A protein surface that mixes oily and charged side chains sets a binder a difficult chemical problem. Covering the oily groups releases water favorably, but covering the charges costs energy unless new polar partners replace the water they lose. The largely helical site considered here, on a lytic transglycosylase from Alphaproteobacteria, posed this problem to a nanobody.

The target sequence, possibly a single domain of the enzyme, was: MIANLLSLVFIALQAAPGATDAAPPASAAVQTPSPLPADQQGALRCSAAFALIADRQRQGDEAALAYPPLGERGREFFVQSGARLMDDAGLTRETIALRMRVEANRILEEGSLDEIMPPCLLLLEASGL

The starting nanobody was: EVQLVESGGGLVQPGGSLTLSCAASGSTSSIITMAWYRQAPGKKRELVAEIWSFGFIYYMDSVKGRFTISRDNAKNSVYLQMNSLRAEDTAVYYCAAFVLVSRRKAELHWGQGTLVTVSS

A model of the two together, with the target as the first chain:
């Protein structure tokens, strides 16, 4: 009954056809990929964390600006890590792109971004970037 | 909210070229990635190319060297230059954006699609 009242309002919004052919869920159903070894999974997670922080820094987010600048260094870490994943784990570029979006969303959902950044920055320094 | 508007689809002969455009409007500062997907009849939608906000780029193997994704930050637009087109490139091409919808969630948002037909 309650859902029917809301659908009456959204029936009026039915004039927006793009919403009804919403893409298949590109997330969990198609690409719930098998776990990677811990070091490879950690590199993907850190790459996603750097991307999220760098994007917030570009927008002037005050908490993000407290971290070192990550626009260039985060990108280089991701390029280096991606090349290793293709070489060592046989991942395709498409699979890496999907896994990066999955990791970014997982970090956001967990609210873990600030928690994982200190160990990720240590890894970034260790990689020479 | 982010709105995505594609253009540039059409009919082209094999070996030809086409440029797809996608203009983003609304909360464009919330966009983490922009991408092109395609879906041929009876096939699953597949990622063609993706560009992250900090410039990192991926391509599917079958288009690498023929397709180029690029971004115009001033216009909040992404482009797909398609060269050396083949019949197998025939599909509806969708612009997509991976967008922050809250502090704790990002989601893919989709354009309406633009048809590319490669036929003699």

All structures and outcomes here were computed, so each verdict reflects a predicted interface and not a measured affinity. Residues are numbered sequentially along each chain, without an antibody numbering scheme. Each round made one swap in the incumbent, the best design so far, and compared the variant with it.

The first round tried Trp52Ala in the binder's CDR2 loop. The starting design had no reliable pose on the target, so the tryptophan had no assignable partners. The variant underperformed in silico, and its pose was also uncertain. Trading an indole ring for a methyl group removed much potential packing surface, though no contacts could confirm that explanation.

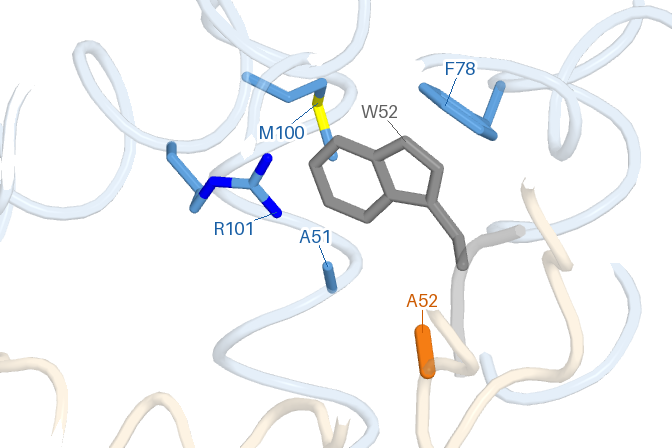
Trp52Ala is shown with the old side chain in gray, the new one in orange, and target Ala51, Phe78, Met100 and Arg101 in blue. Each close-up shows one of several predicted models, with close polar atoms joined by dashes; some don't hold up in repeat predictions, and the text doesn't count them.

Next came Tyr58Lys, at another CDR2 position whose partners were unknown. This swap was predicted to be harmful. The complex remained unsettled, leaving only the tentative inference that a flexible, charged chain suited the position less than an aromatic ring.

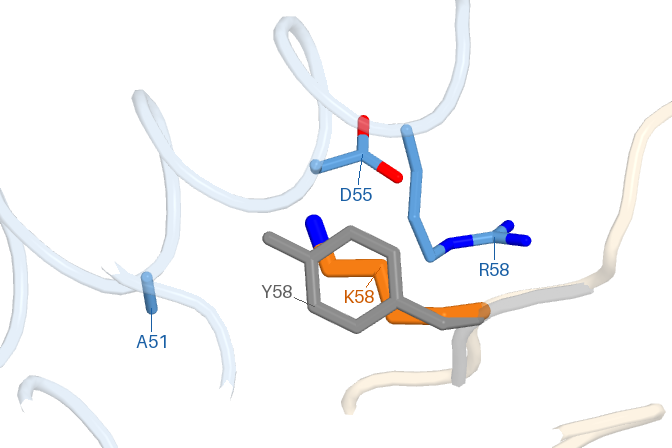
Tyr58Lys is shown with target Ala51, Asp55 and Arg58, the old binder laid onto the new pose.

Glu50Gly removed an acidic CDR2 side chain, again one without dependable contacts. The starting design outperformed it in silico and remained the incumbent. With no trustworthy pose for either, the loss of charge could not be separated from the added backbone flexibility.

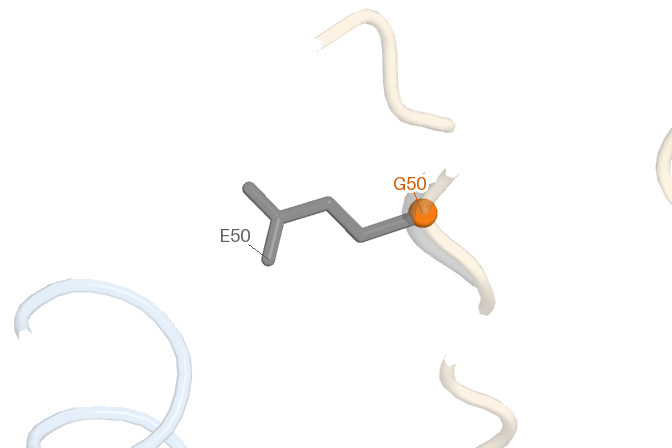
Glu50Gly is shown with the old binder laid onto the new pose and no target residue near enough to draw.

Round four tried Tyr58Phe, removing the hydroxyl from a ring whose neighbors were still undefined. The swap was predicted to be helpful, and the variant became the incumbent. A credible pose emerged, with binder Phe58 resting against target Phe78, Ile96 and Ala97. These nonpolar side chains offered no hydrogen bond to a hydroxyl, so the plain ring was probably cheaper to bury.

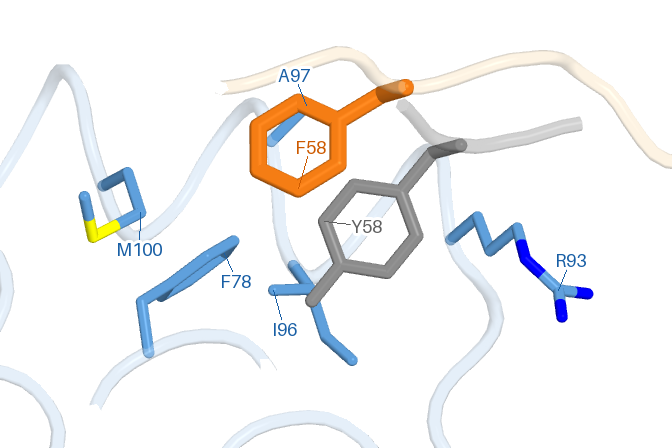
Tyr58Phe is shown among target Phe78, Arg93, Ile96, Ala97 and Met100.

In CDR3, Phe98Asn replaced a ring that lay against target Arg101 with a small amide. It underperformed badly in silico, and the nanobody could no longer be placed reliably. Arginine offers an aromatic ring both a hydrocarbon stem and a flat, charged head to pack against, and asparagine was probably a poor partner for either.

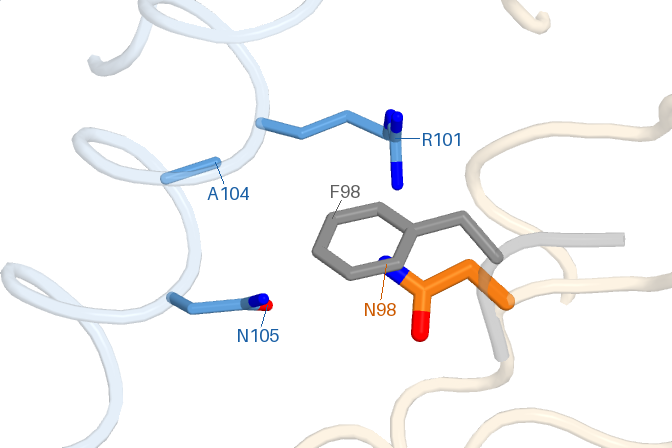
Phe98Asn appears beside target Arg101, Ala104 and Asn105.

Phe56Ile changed a CDR2 residue that contacted target Gly74, Arg75, Phe78 and Met100. The variant outperformed the incumbent in silico and replaced it. In a shifted pose, the isoleucine packed only against target Arg75 and Phe78. Touching more residues had not meant fitting better, and the bulky ring may have kept the surrounding loop from settling.

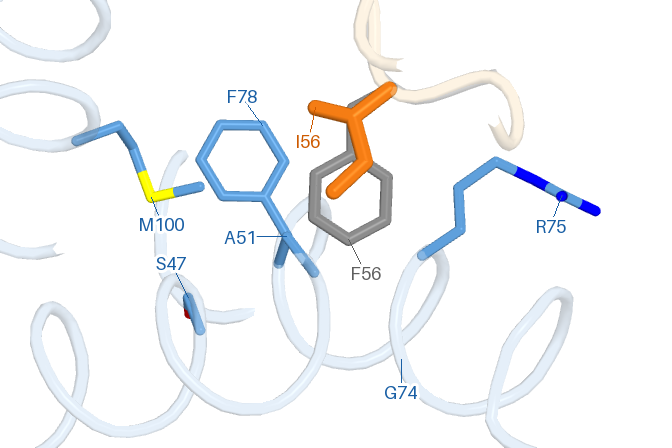
Phe56Ile is shown with target Ser47, Ala51, Gly74, Arg75, Phe78 and Met100.

Phe98Met put a flexible, nonpolar chain in place of the CDR3 ring that met target Arg101. It was predicted to be very harmful, and no dependable pose survived. Since both a polar and a greasy replacement had fared poorly, the flat aromatic shape seemed to matter beyond simple hydrophobicity.

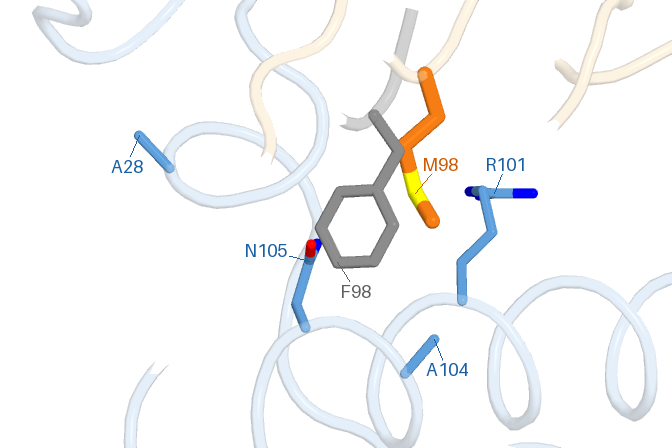
Phe98Met appears with target Ala28, Arg101, Ala104 and Asn105.

Round eight tested Glu50Gln, at a CDR2 glutamate that now formed a salt bridge with target Arg101. The variant underperformed by a wide margin in silico and lost its defined placement. Glutamine kept nearly the same shape while dropping the charge, which pointed to the charge as the useful feature. That reading also fitted the earlier glycine result.

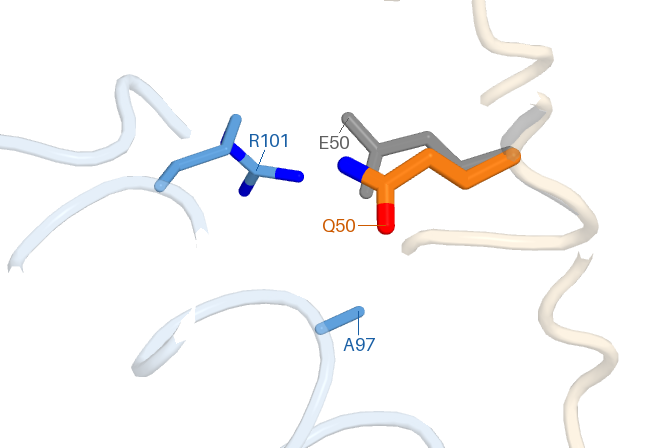
Glu50Gln is shown with target Ala97 and Arg101, the variant laid onto the earlier design's pose.

Leu108Ile rearranged a binder CDR3 side chain that also leaned on target Arg101. The prediction was that this did considerable harm. The isoleucine still reached Arg101 and added target Ala22, but the pose moved. Branching closer to the backbone may have disturbed the fit, although the contacts alone did not explain so large a loss.

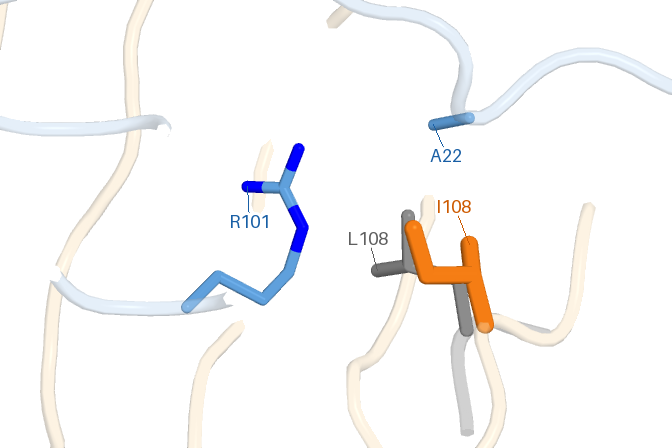
Binder Leu108Ile is shown with target Ala22 and Arg101, the old binder laid onto the new pose.

Phe58Leu altered the CDR2 ring seated on target Phe78, Ile96 and Ala97. In silico, the incumbent far outperformed this variant. The nanobody shifted, and the leucine kept Phe78 and Ala97 but lost Ile96. Taken with tyrosine and lysine, this suggested that the patch needed a side chain both nonpolar and broad enough to span it.

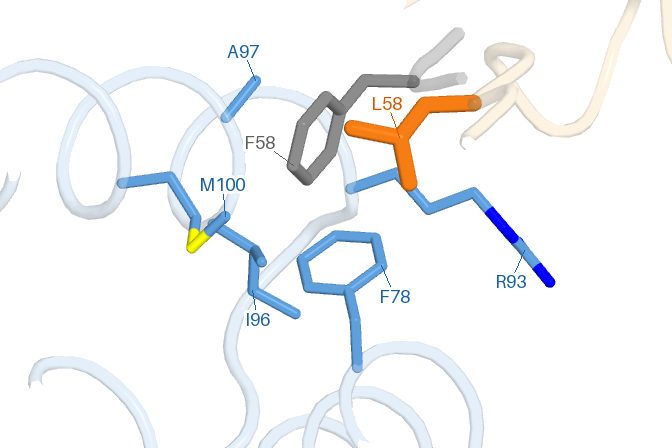
Phe58Leu appears among target Phe78, Arg93, Ile96, Ala97 and Met100.

Leu108Phe enlarged the binder leucine beside target Arg101. The swap was predicted to be strongly harmful. The ring met target Arg101 and Ala26 in an altered pose. With an isomer and a larger residue both disfavored, leucine's particular shape seemed important, and a nearby arginine was evidently no guarantee that an aromatic ring would help.

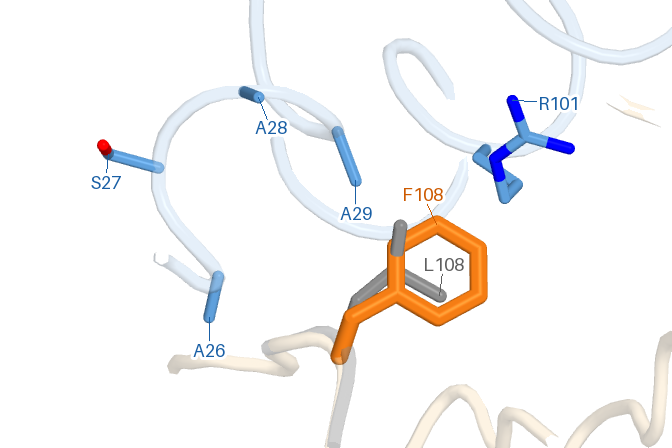
Binder Leu108Phe is shown with target Ala26, Ser27, Ala28, Ala29 and Arg101.

In CDR1, Ile32Leu changed a residue that only grazed target Leu52 and Leu108. This variant outperformed in silico and was carried forward. The pose adjusted, and the new leucine packed against target Leu52 and Asp55. Moving the branch one carbon outward probably put bulk where it could reach the helix, turning a glancing contact into a fuller one.

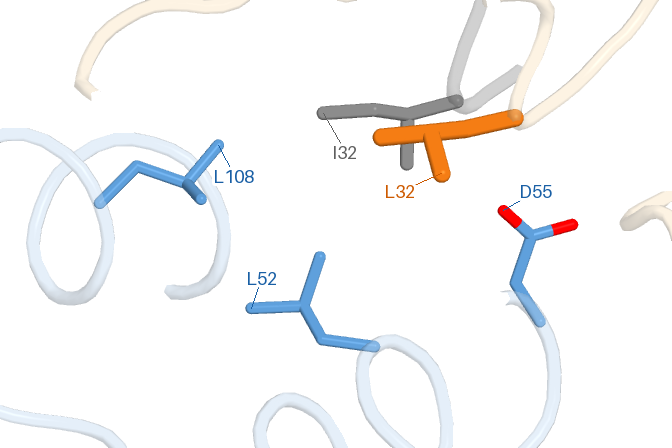
Ile32Leu appears beside target Leu52, Asp55 and Leu108.

Ile56Gly deleted the CDR2 side chain that rested on target Arg75 and Phe78. The swap was predicted to be very helpful, giving a new incumbent. Glycine itself scarcely reached those residues, but the nanobody repositioned. Binder Trp52 gained packing against target Phe78, and binder Ser30 gained hydrogen bonds to target Asp55 and Gln59, while a backbone hydrogen bond from binder Ser29 to Gln59 disappeared.

The progression from phenylalanine through isoleucine to glycine suggested that bulk here obstructed better contacts elsewhere. Glycine's backbone freedom may also have helped. A position can thus contribute mostly by making room for its neighbors.

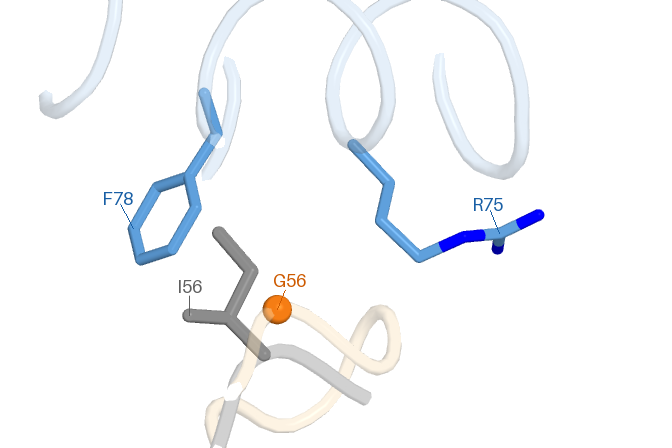
Ile56Gly is shown with target Arg75 and Phe78.

Ser53Gln lengthened a CDR2 residue that was hydrogen bonded to target Asp55. It underperformed severely in silico. In a displaced pose, the glutamine merely brushed target Asp55 and Arg58, and binder Asn73 lost its packing on Arg58. Binder Arg71 also moved away from that like-charged arginine, but any relief was insufficient. The longer chain probably could not fit where serine had made its short-range bond.

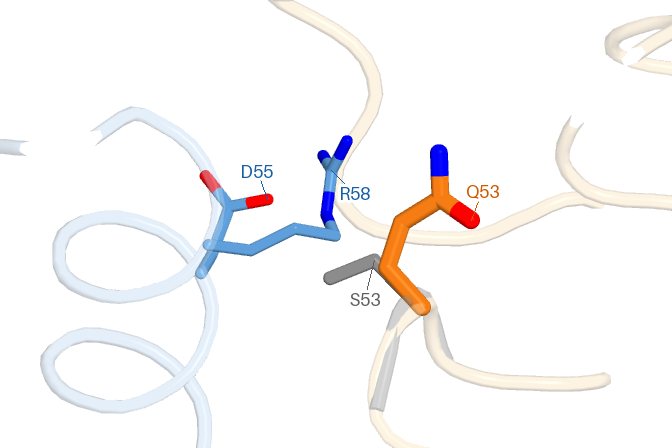
Ser53Gln appears beside target Asp55 and Arg58.

Lys105Ser shortened a binder CDR3 residue in only faint contact with target Asn105 and Leu108. The change was predicted to be harmful. Serine made the same marginal contacts, and the close approach of binder Arg71 to target Arg58 was lost, which by itself should have eased repulsion. The contacts did not explain this result.

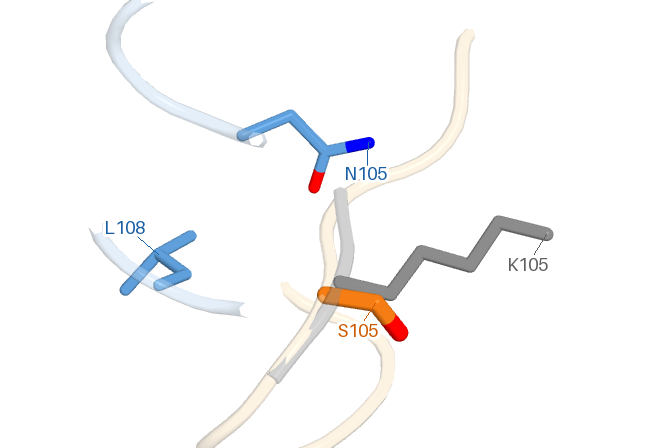
Lys105Ser is shown with target Asn105 and Leu108.

Gly56Gln added a polar side chain where the CDR2 glycine skimmed target Arg75 and Phe78. The variant underperformed the incumbent in silico. Glutamine packed against both residues, but binder Trp52 lost contact with target Arg101, and binder Phe54 with target Gly74. Filling this space again appeared to come at the expense of the neighboring rings.

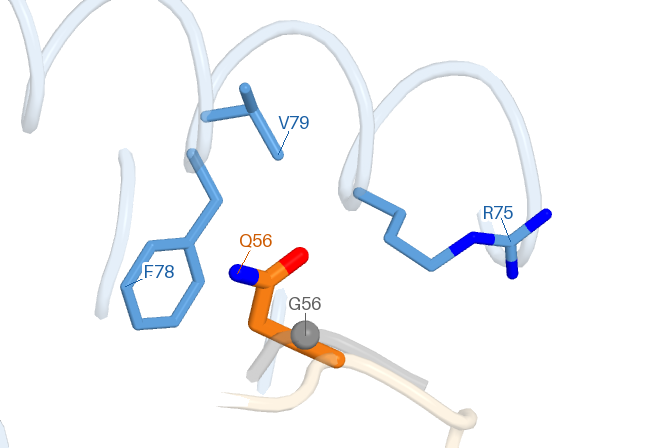
Gly56Gln appears with target Arg75, Phe78 and Val79.

Ser53Asn placed a short amide at the CDR2 position that bonded to target Asp55. The incumbent outperformed it in silico. Asparagine hydrogen bonded to the backbone of target Ala51 instead. Binder Phe54 gained target Phe50 and Gly71, and binder Phe58 traded target Ala97 for Gly82. Meanwhile, target Arg101 lost both its salt bridge to binder Glu50 and its packing with binder Trp52. The new contacts apparently did not repay these losses, and neither amide had reproduced serine's bond to Asp55.

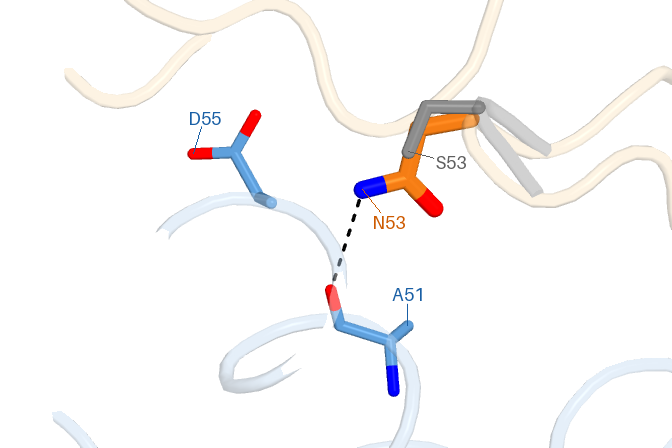
Ser53Asn is shown with target Ala51 and Asp55, the old binder laid onto the new pose.

The best design overall was the incumbent from round thirteen, which carried Ile32Leu+Phe56Gly+Tyr58Phe relative to the start. It far outperformed the starting nanobody in silico, and its interface was predicted with confidence.

Its sequence was: EVQLVESGGGLVQPGGSLTLSCAASGSTSSILTMAWYRQAPGKKRELVAEIWSFGGIFYMDSVKGRFTISRDNAKNSVYLQMNSLRAEDTAVYYCAAFVLVSRRKAELHWGQGTLVTVSS

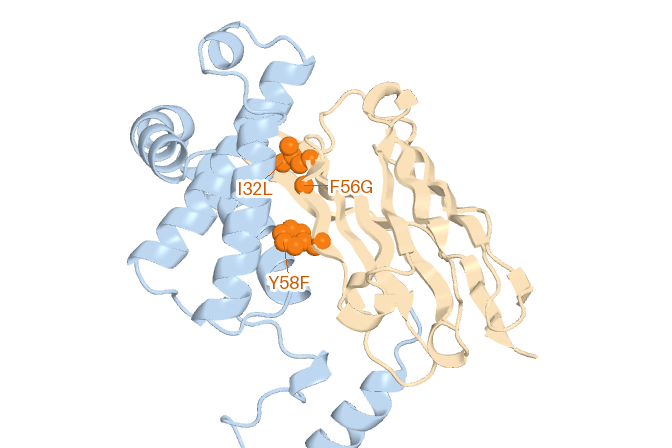
The whole final complex is shown with the target in pale blue, the binder in pale orange, and the side chains that differ from the start as orange spheres.

The predictions favored a binder that surrounded target Arg101 with complementary chemistry: a negative charge at binder position 50, an aromatic ring at 98 and leucine at 108. On the nonpolar surface around target Phe78, they favored the CDR2 rings Trp52, Phe54 and Phe58, with glycine at 56 apparently giving them room. Near target Asp55, they favored a small hydrogen bond donor, serine, at binder position 53 and leucine at 32, accompanied by hydrogen bonds from binder Ser30.

The framework also took part in the modelled interface, with binder Tyr37 bonding to target Arg101, binder Leu47 meeting target Glu94, and binder Asp61 pairing with target Arg93. Like Ser30 and Phe54, these binder residues were never swapped, so their roles rested on the predicted structure alone.

The changes to avoid in the binder, according to these predictions, were neutralizing Glu50, removing the rings at 52, 58 or 98, adding polarity at 58, reshaping Leu108, and adding bulk at 53 or 56. Lysine was also preferred to serine at 105, for unclear reasons. Overall, the predictions favored a paired charge, well-seated rings and short polar contacts, with enough space left for all of them to form together.